Biochemist: The target is 6-carboxy-5,6,7,8-tetrahydropterin synthase from Gemmatimonadota: MDERMVYTVSAQAHYDAAHFLRNYDGKCAQLHGHRYVVEVAVQSEELDESGIAFDFVDLKAHLRDLAGMLDHQNLNDLAPFREVETSAENQAAWFYRELKARLPEKLAGGLLYARVWETPTNWAQYGPAHAPLPASRTFPVD

The starting binder is an antibody Fv: VH: QITLKESGPTLVKPTQTLTLTCTVSGFSLTSHNVHWIRQPPGKALEWLGVIHHEGYKYYNAAFMSRLTITKDNSKNQVVLTMNNMDPVDTATYYCARLDSITEYFLYWGQGTLVTVSS VL: DIQMTQSPSSLSASVGDRVTITCKASQDIGFYLAWYQQKPGKAPKLLIYDATNRATGVPDRFSGSGYGTDFTFTISSLQPEDIATYFCQQQWKDPFTFGQGTKLEIK

Backbone model:
Amino acid sequence: MDERMVYTVSAQAHYDAAHFLRNYDGKCAQLHGHRYVVEVAVQSEELDESGIAFDFVDLKAHLRDLAGMLDHQNLNDLAPFREVETSAENQAAWFYRELKARLPEKLAGGLLYARVWETPTNWAQYGPAHAPLPASRTFPVD
Amino acid sequence: QITLKESGPTLVKPTQTLTLTCTVSGFSLTSHNVHWIRQPPGKALEWLGVIHHEGYKYYNAAFMSRLTITKDNSKNQVVLTMNNMDPVDTATYYCARLDSITEYFLYWGQGTLVTVSS
Amino acid sequence: DIQMTQSPSSLSASVGDRVTITCKASQDIGFYLAWYQQKPGKAPKLLIYDATNRATGVPDRFSGSGYGTDFTFTISSLQPEDIATYFCQQQWKDPFTFGQGTKLEIK
């Protein structure tokens, strides 16, 4: 039985965003701010002619563009969060769907996950059921 | 058969309050949001606001001091109230709904022209 | 608010011509952009959503492209029934905002 081998490339970005808790009678709620970290990973069985599965610069650039759309925003004002909570789960799902749409079609099928860290110890992830879990309980920061 | 239809006065005097009713069919106001959008003659469309299916209201800041949107779920009616009308508020007023799949404005009422003049 | 600027404001073309209309957003809106057709006295009709996807029932001659701030709407082969005003709309951030429109006439 031949074991299939793949290359995996990941990138991270951060964004500072706010959200408010609301209740169903429309009363004003307190504004909460977080520094979020988003991580994505892509796998491929092939390398390009330069020996690269996917250029880190390109993956990181796409991720930074998406993170930049949320950065310094009140998330409640933005399209992804008009009808759903601003949870790390829903943010991860948004990053996954949007990044999948931006990647070249050949590599979009290799998108493993988007993972959003709300705090150094709390994260949520969206992707196919076979996606790997983080080895560490915290994201790599100083 | 998703439909929306605007009704109300077509002529309003300056300083008066405009009240328009959007009557909907083919969907429930408890599951879908309804937006109000207007178009001054020969000009760009202007988004006025939305009433959320759960009752939250979001208004364009340019209009929020004069604008109220309410609804009656059982009557399938959404009501736009705009105070202190001015001739510059002359426009065709539309109610509209997003499509459930695409989440863009697929369903529009036919619109009603409201003229504000003495 | 995000300003949407269309070009040109009007144009005239012959049946069968390729028509291109552009829309520029004042900030990055990703692909959260729609194109509408509006005929005189009628409500807008959604043609393109998410910058590139045709709405149901929209002919293949209509297409959209772009991402971020610069968007293009194309009619590949103009038909007589395409006389209308066309405009873009951003749906990334409240309030939703619309382009001023491009009036299309056929020679």
């Amino acid at each position: 039985m031949d074991e299939r081998m793949v290359y995996t490339v990941s990138a991270q970005a951060h964004y500072d965003a706010a959200h408010f808790l609301r209740n169903y009678d429309g009363k004003c709620a307190q504004l909460h701010g977080h520094r979020y970290v988003v991580e994505v990973a892509v796998q491929s069985e092939e390398l390009d002619e330069s020996g690269i599965a996917f250029d880190f610069v390109d993956l990181k650039a796409h991720l930074r563009d998406l993170a930049g759309m949320l950065d310094h925003q009140n998330l409640n004002d933005l399209a992804p969060f008009r009808e759903v909570e601003t949870s790390a789960e829903n943010q991860a799902a948004w990053f996954y769907r949007e990044l999948k749409a931006r990647l070249p079609e050949k590599l979009a099928g290799g998108l493993l996950y988007a993972r959003v860290w709300e705090t150094p110890t709390n994260w949520a992830q969206y992707g196919p059921a076979h996606a790997p879990l983080p080895a560490s309980r915290t994201f790599p920061v100083d | 058969q998703i439909t929306l239809k605007e009704s109300g006065p077509t002529l309003v005097k300056p300083t008066q309050t405009l009240t328009l009713t959007c009557t909907v069919s083919g969907f429930s106001l408890t599951s879908h949001n309804v937006h109000w959008i207007r178009q001054p003659p020969g000009k760009a469309l202007e988004w006025l606001g939305v009433i959320h299916h759960e009752g939250y209201k979001y208004y364009n800041a340019a209009f929020m001091s004069r604008l109220t949107i309410t609804k009656d779920n059982s009557k399938n009616q959404v009501v736009l109230t705009m105070n202190n009308m001015d001739p510059v508020d002359t426009a065709t007023y539309y109610c509209a709904r997003l499509d459930s799949i695409t989440e863009y404005f697929l369903y529009w009422g036919q619109g009603t022209l409201v003229t504000v003049s003495s | 608010d995000i300003q949407m600027t269309q070009s040109p404001s009007s144009l005239s073309a012959s049946v069968g011509d390729r028509v291109t209309i552009t829309c520029k957003a004042s900030q990055d809106i990703g692909f959260y952009l729609a194109w509408y057709q509006q005929k005189p006295g009628k409500a807008p009709k959604l043609l393109i959503y998410d910058a590139t996807n045709r709405a149901t029932g929209v002919p293949d001659r209509f297409s959209g492209s772009g991402y971020g701030t610069d968007f293009t709407f194309t009619i590949s082969s103009l038909q007589p029934e395409d006389i209308a005003t066309y405009f873009c709309q951003q749906q990334w951030k409240d309030p939703f905002t619309f382009g001023q429109g491009t009036k299309l006439e056929i020679k």

What does the site look like?

Structural biologist: Target helices supply Met69, Asp77, Trp94 and Glu98, while loops supply Phe20, Arg22, Asn23, Gln73 and the stretch from Leu78 to Glu83. I mark antibody residues HC or LC for heavy or light chain, numbered sequentially along each; unmarked residues are the target's. Every structure and change in binding here is computed, with no measurement to confirm it.

Biochemist: I'm deciding whether to order LC K93L. Does it bind better or worse than the start?

Structural biologist: Far worse, by prediction. LC Lys93, in CDR-L3, hydrogen-bonds to Gln73 and lies against Leu78. Leucine has neither the charge nor a side-chain donor, but the variant cannot be placed reliably on the target, so the cause is uncertain. The start remains the incumbent, our best so far.

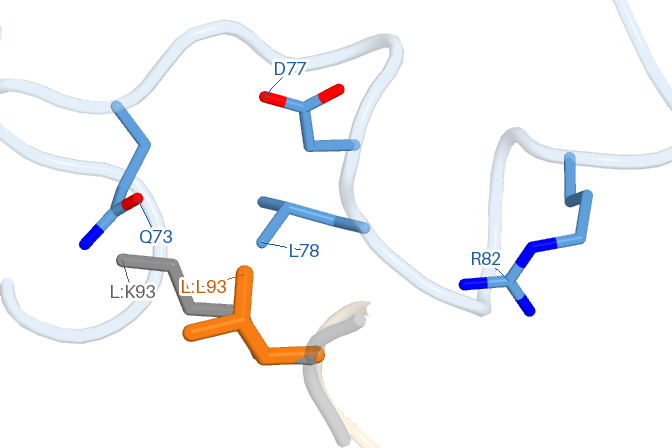
LC K93L near target Gln73 and Leu78, with the old side chain gray, the new one orange and target residues blue. Dashes in these pictures mark polar contacts in a single prediction; only those that persist from model to model count as bonds in the text.

Biochemist: Quick question: does HC H52Y improve binding?

Structural biologist: No, predicted binding stays about the same. HC His52, in CDR-H2, hydrogen-bonds to Glu83, whereas tyrosine only grazes Arg22 and Arg82. HC Tyr56 leaves Arg22, and HC Tyr58 switches its hydrogen bond from Arg22 to Asp77, perhaps compensating. The incumbent stands.

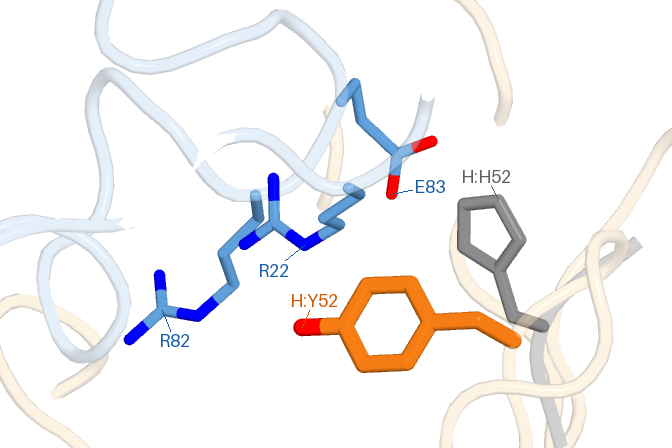
HC H52Y with target Arg22, Arg82 and Glu83.

Biochemist: My claim is that HC E54N/LC F96L beats the incumbent. Agree or disagree?

Structural biologist: Agree, it is predicted to bind better, and both substitutions carry forward. HC Glu54 has no stable partner, while asparagine hydrogen-bonds to Asn23. LC Phe96 rests against Arg82, which the smaller leucine hardly reaches. Elsewhere, HC His52 gains packing with Arg22, HC Tyr56 with Phe20 and HC Glu103 with Glu83, though HC Tyr58 loses its bond to Arg22. Pairing two amides plausibly helps, but neither substitution is tested alone.

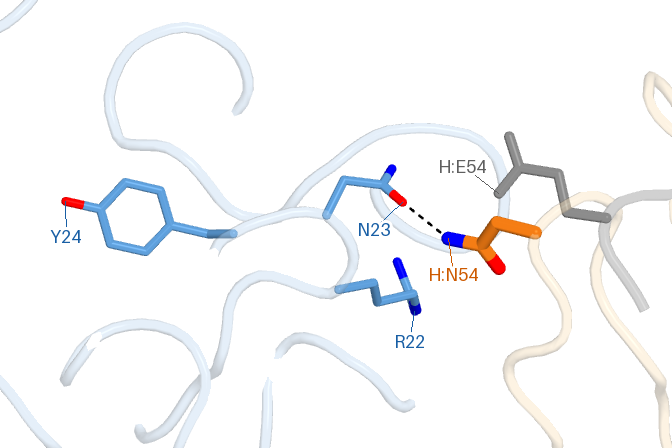
HC E54N beside target Arg22, Asn23 and Tyr24.

Biochemist: If I order LC Y32H, should I expect better or worse binding?

Structural biologist: Worse; computed binding drops sharply, so tyrosine stays. LC Tyr32, in CDR-L1, sits against Ala79 and hydrogen-bonds to Trp94 and Glu98. The smaller, more polar histidine may fill that space poorly, though there is no dependable model of its contacts.

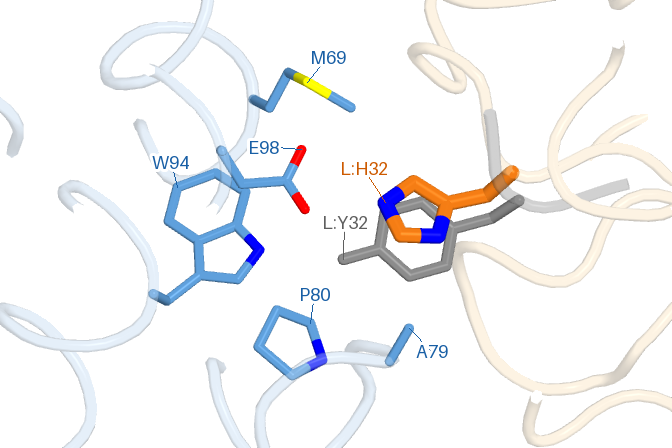
LC Y32H among target Ala79, Trp94 and Glu98.

Biochemist: Does HC Y58R/LC Q91D strengthen binding?

Structural biologist: No, it is predicted to be about level, and neither is kept. LC Gln91 bonds to Arg82 through its backbone; aspartate preserves that and adds a salt bridge. However, HC Tyr58, which now hydrogen-bonds to Asp77, becomes an arginine pressed against the likewise positive Arg82. HC His52 also regains Glu83, while the recently added packing disappears. Gains and losses may cancel.

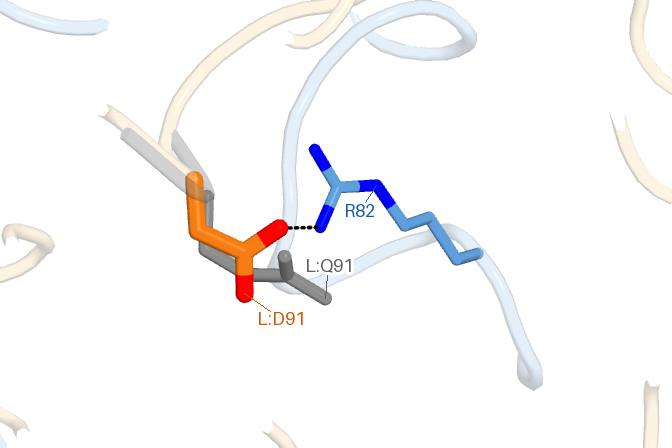
LC Q91D with target Arg82.

Biochemist: Suppose I say LC D94N is the better binder. Do you agree?

Structural biologist: I disagree; the prediction is about equal, so aspartate stays. LC Asp94 packs against Asp77, shares a backbone hydrogen bond with it and forms a salt bridge with Arg82. Asparagine keeps both Asp77 contacts and hydrogen-bonds to Arg82, suggesting that a neutral acceptor suffices.

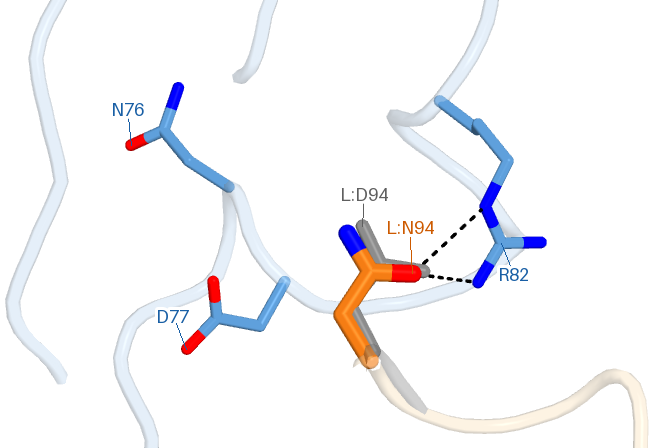
LC D94N near target Asp77 and Arg82.

Biochemist: I'm considering ordering HC Y58K. Better or worse?

Structural biologist: Better; predicted binding improves, making this the incumbent. Tyrosine's hydrogen bond to Asp77 becomes a salt bridge, and lysine also bonds to the Asn76 backbone. Its flexible chain and compact charged tip seem to suit this spot. Charge alone may not be enough, since arginine in the earlier pair settles against Arg82 instead.

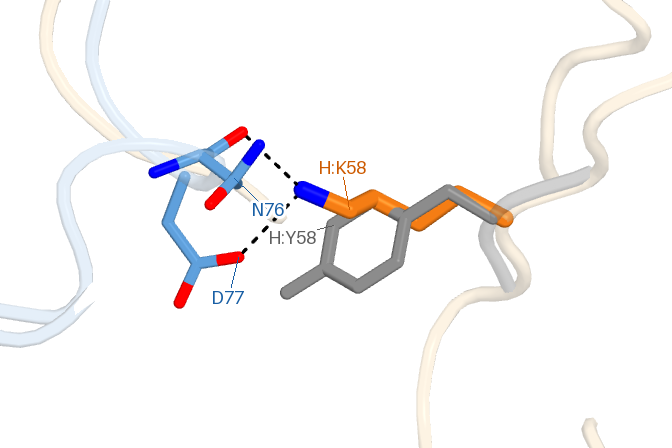
HC Y58K beside target Asn76 and Asp77.

Biochemist: Does binding go up with HC H53S/LC F31K?

Structural biologist: Yes, it rises in the prediction, and both join the incumbent. LC Phe31 merely leans on Glu98, whereas lysine offers that acid a salt bridge. HC His53 brushes Asn23, and serine has no lasting contact. Meanwhile HC Asn33 gains a hydrogen bond to Glu83 and HC Asn54 one to the Arg22 backbone, while LC Tyr32 loses its bond to Glu98. The charge pairing, a resettled CDR-H2 or both could be responsible.

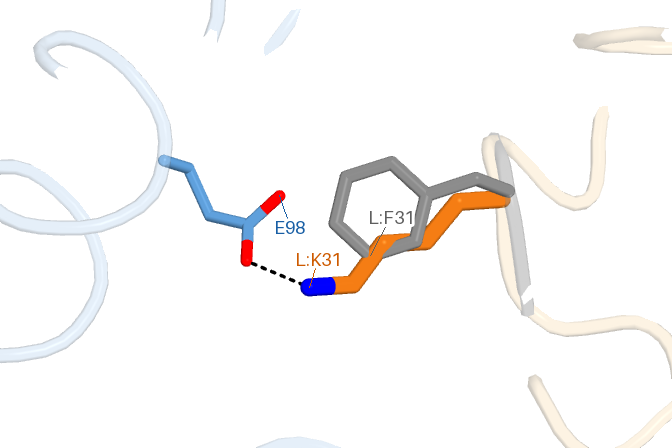
LC F31K with target Glu98.

Biochemist: Claim: HC E103H/LC D94R outdoes the incumbent. Agree?

Structural biologist: Disagree; it is predicted to bind far worse and is dropped. In CDR-H3, histidine lies against Glu83 as HC Glu103 does. Arginine replacing LC Asp94 keeps the backbone bond to Asp77, but turns the Arg82 salt bridge into a meeting of positive charges. LC Trp92 gains a backbone bond to Arg82, yet CDR-H2 loses contacts with Arg22 and Asn23. Repulsion is a plausible contributor, though the substitutions aren't separated.

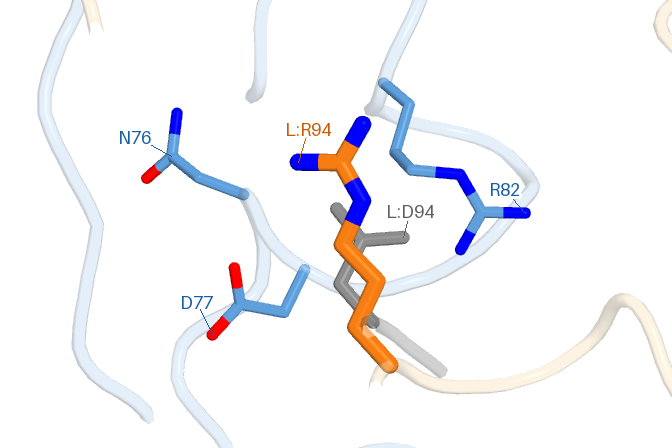
LC D94R near target Asp77 and Arg82.

Biochemist: Would LC Q91F/K93N be a better or worse one to order?

Structural biologist: Worse; modelled binding falls, and the incumbent holds. Phenylalanine retains LC Gln91's backbone bond to Arg82, and asparagine retains LC Lys93's contacts with Gln73 and Leu78. Only HC Leu98's packing against Arg82 goes, so the contacts explain little. The added bulk or the missing charge might matter.

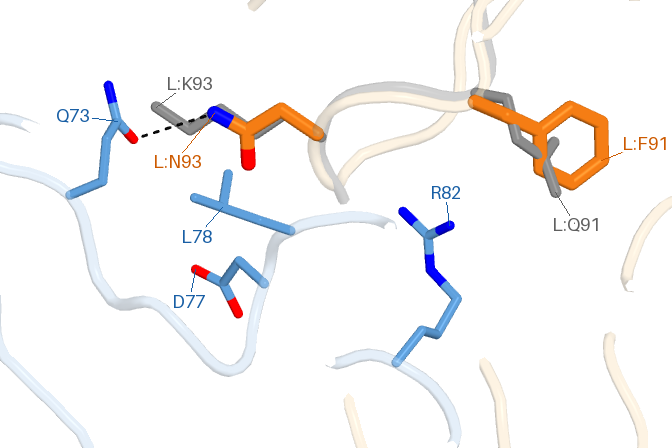
LC Q91F/K93N with target Gln73, Leu78 and Arg82.

Biochemist: Briefly, does HC Y56W/LC Y32D help?

Structural biologist: No, it is expected to bind worse, so both tyrosines stay. HC Tyr56 touches Phe20 and Arg22, while tryptophan keeps only Arg22. Aspartate gives up LC Tyr32's bond to Trp94 and scarcely meets Ala79. HC His52 and HC Asn54 also lose their hold on the Arg22 and Asn23 loop. Either substitution could hurt, although the histidine variant also suggests that LC position 32 prefers tyrosine's larger ring.

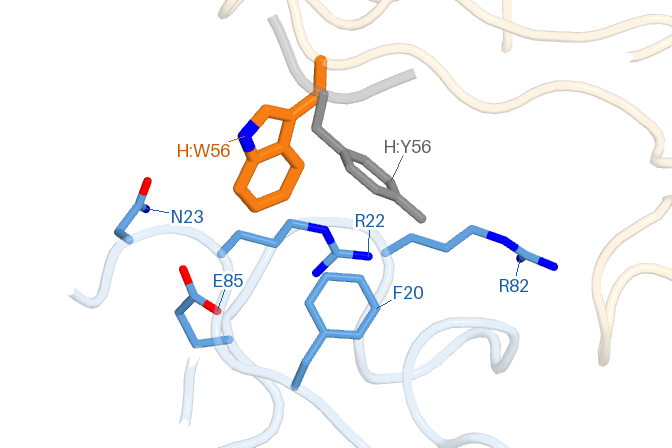
HC Y56W near target Phe20, Arg22 and Asn23.

Biochemist: I propose that HC E103N/LC D94K binds better. Agreed?

Structural biologist: No, predicted binding is much weaker, and neither is adopted. Lysine keeps LC Asp94's backbone bond to Asp77 but loses the Arg82 salt bridge. Asparagine abandons HC Glu103's packing with Glu83 and just skims Arg82. CDR-H2 again sheds contacts, although LC Asp28 gains a salt bridge with Arg102. A cation facing Arg82 looks unfavorable, but both variants that place one there also replace HC Glu103.

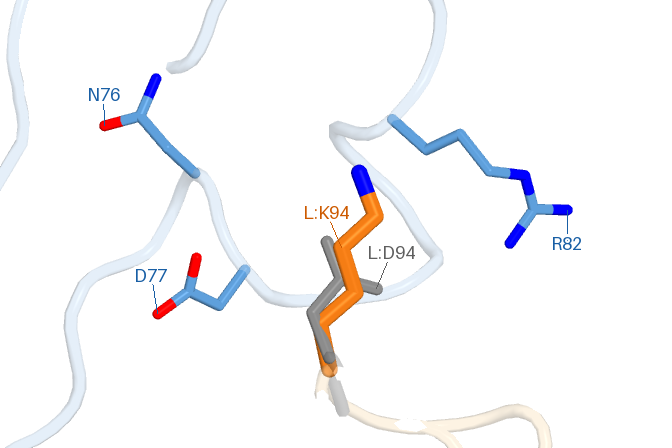
LC D94K beside target Asp77 and Arg82.

Biochemist: Before I order LC I29L/K93E, is it better or worse than the incumbent?

Structural biologist: Worse; computed binding declines, so it is set aside. Leucine, like LC Ile29, only grazes Met69, and glutamate maintains LC Lys93's contacts with Gln73 and Leu78. Farther away, HC Asn33 loses its bond to Glu83 and HC Asn54 its bond to the Arg22 backbone. Every variant lacking this lysine fares worse, so its charge may be useful near Asp77, though only the leucine variant changes it alone.

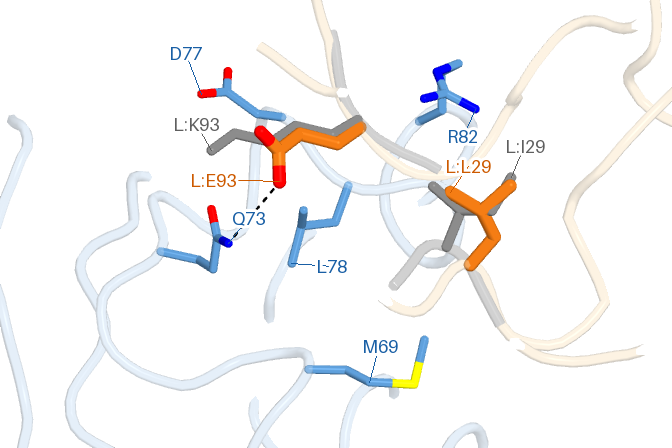
LC I29L/K93E with target Met69, Gln73, Asp77 and Leu78.

Biochemist: Does LC G30Y make it bind better?

Structural biologist: Yes, predicted binding goes up, and this becomes the incumbent. LC Gly30 hardly reaches Met69, whereas tyrosine lays its side chain against it, and aromatic rings generally pair well with methionine. That apparently outweighs LC Tyr32 losing its bond to Trp94 and LC Trp92 losing contact with Leu70 and Trp94.

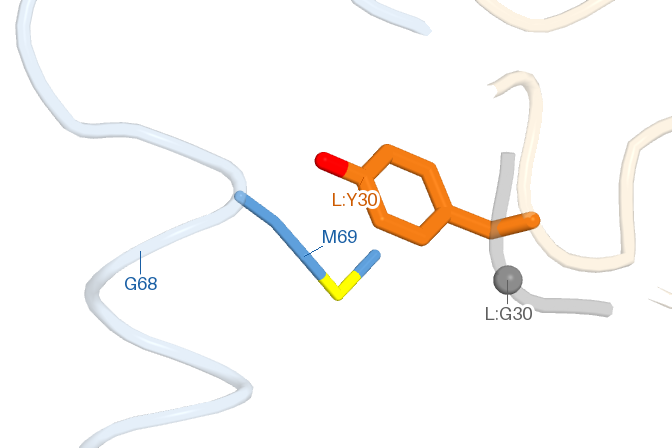
LC G30Y beside target Gly68 and Met69.

Biochemist: Agree or disagree: HC H52W/LC Q91I is a better binder.

Structural biologist: Disagree; it is computed to be about equal, leaving the incumbent in place. Tryptophan keeps HC His52's packing with Arg22 and adds Val84, with no evident net benefit. Isoleucine preserves LC Gln91's bond to Arg82, as is reasonable for a contact made by the backbone.

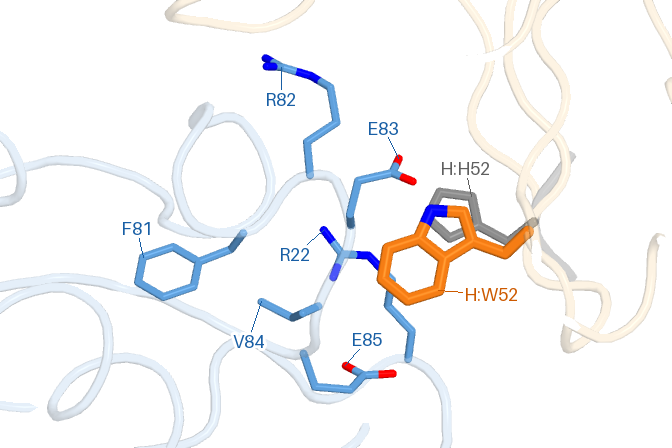
HC H52W near target Arg22, Glu83 and Val84.

Biochemist: Which design comes out best overall?

Structural biologist: The one carrying HC H53S/E54N/Y58K and LC G30Y/F31K/F96L. It is predicted to bind far better than the start, with a confidently modelled interface.

Its sequence is: VH: QITLKESGPTLVKPTQTLTLTCTVSGFSLTSHNVHWIRQPPGKALEWLGVIHSNGYKKYNAAFMSRLTITKDNSKNQVVLTMNNMDPVDTATYYCARLDSITEYFLYWGQGTLVTVSS VL: DIQMTQSPSSLSASVGDRVTITCKASQDIYKYLAWYQQKPGKAPKLLIYDATNRATGVPDRFSGSGYGTDFTFTISSLQPEDIATYFCQQQWKDPLTFGQGTKLEIK

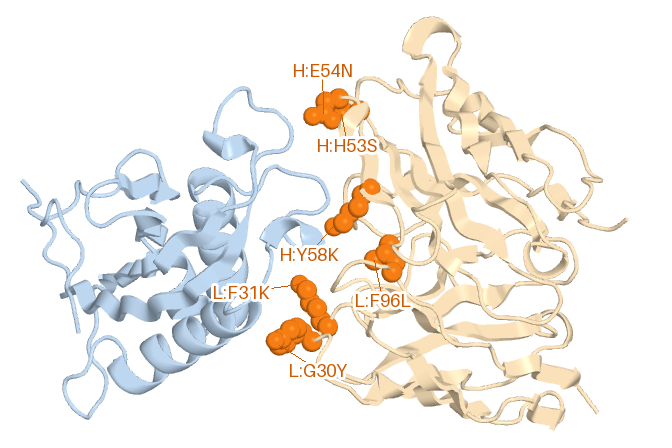
The whole final complex, with the target pale blue, the binder pale orange and side chains that differ from the start as orange spheres.

Biochemist: So what does this target want from a binder?

Structural biologist: The predictions favor lysine at HC 58 facing Asp77 and an aromatic ring at LC 30 against Met69. From paired substitutions, they also support lysine at LC 31 facing Glu98 and a neutral amide at HC 54 beside Asn23.

At the center, LC Trp92, never varied, covers Met69, Leu78, Ala79 and Pro80. Around it, the favored residues are tyrosine at LC 32, lysine at LC 93 and an acceptor for Arg82, aspartate or asparagine, at LC 94. HC Tyr56 covers Phe20 and Arg22, while HC Asn33, HC Leu98 and HC Glu103 meet Glu83. Variants with larger rings at HC 52 or replacements at LC 91 show no predicted gain.

The predictions argue against shrinking LC Tyr32, removing the positive charge at LC 93, or putting a positive charge at LC 94, at least when HC Glu103 is replaced too.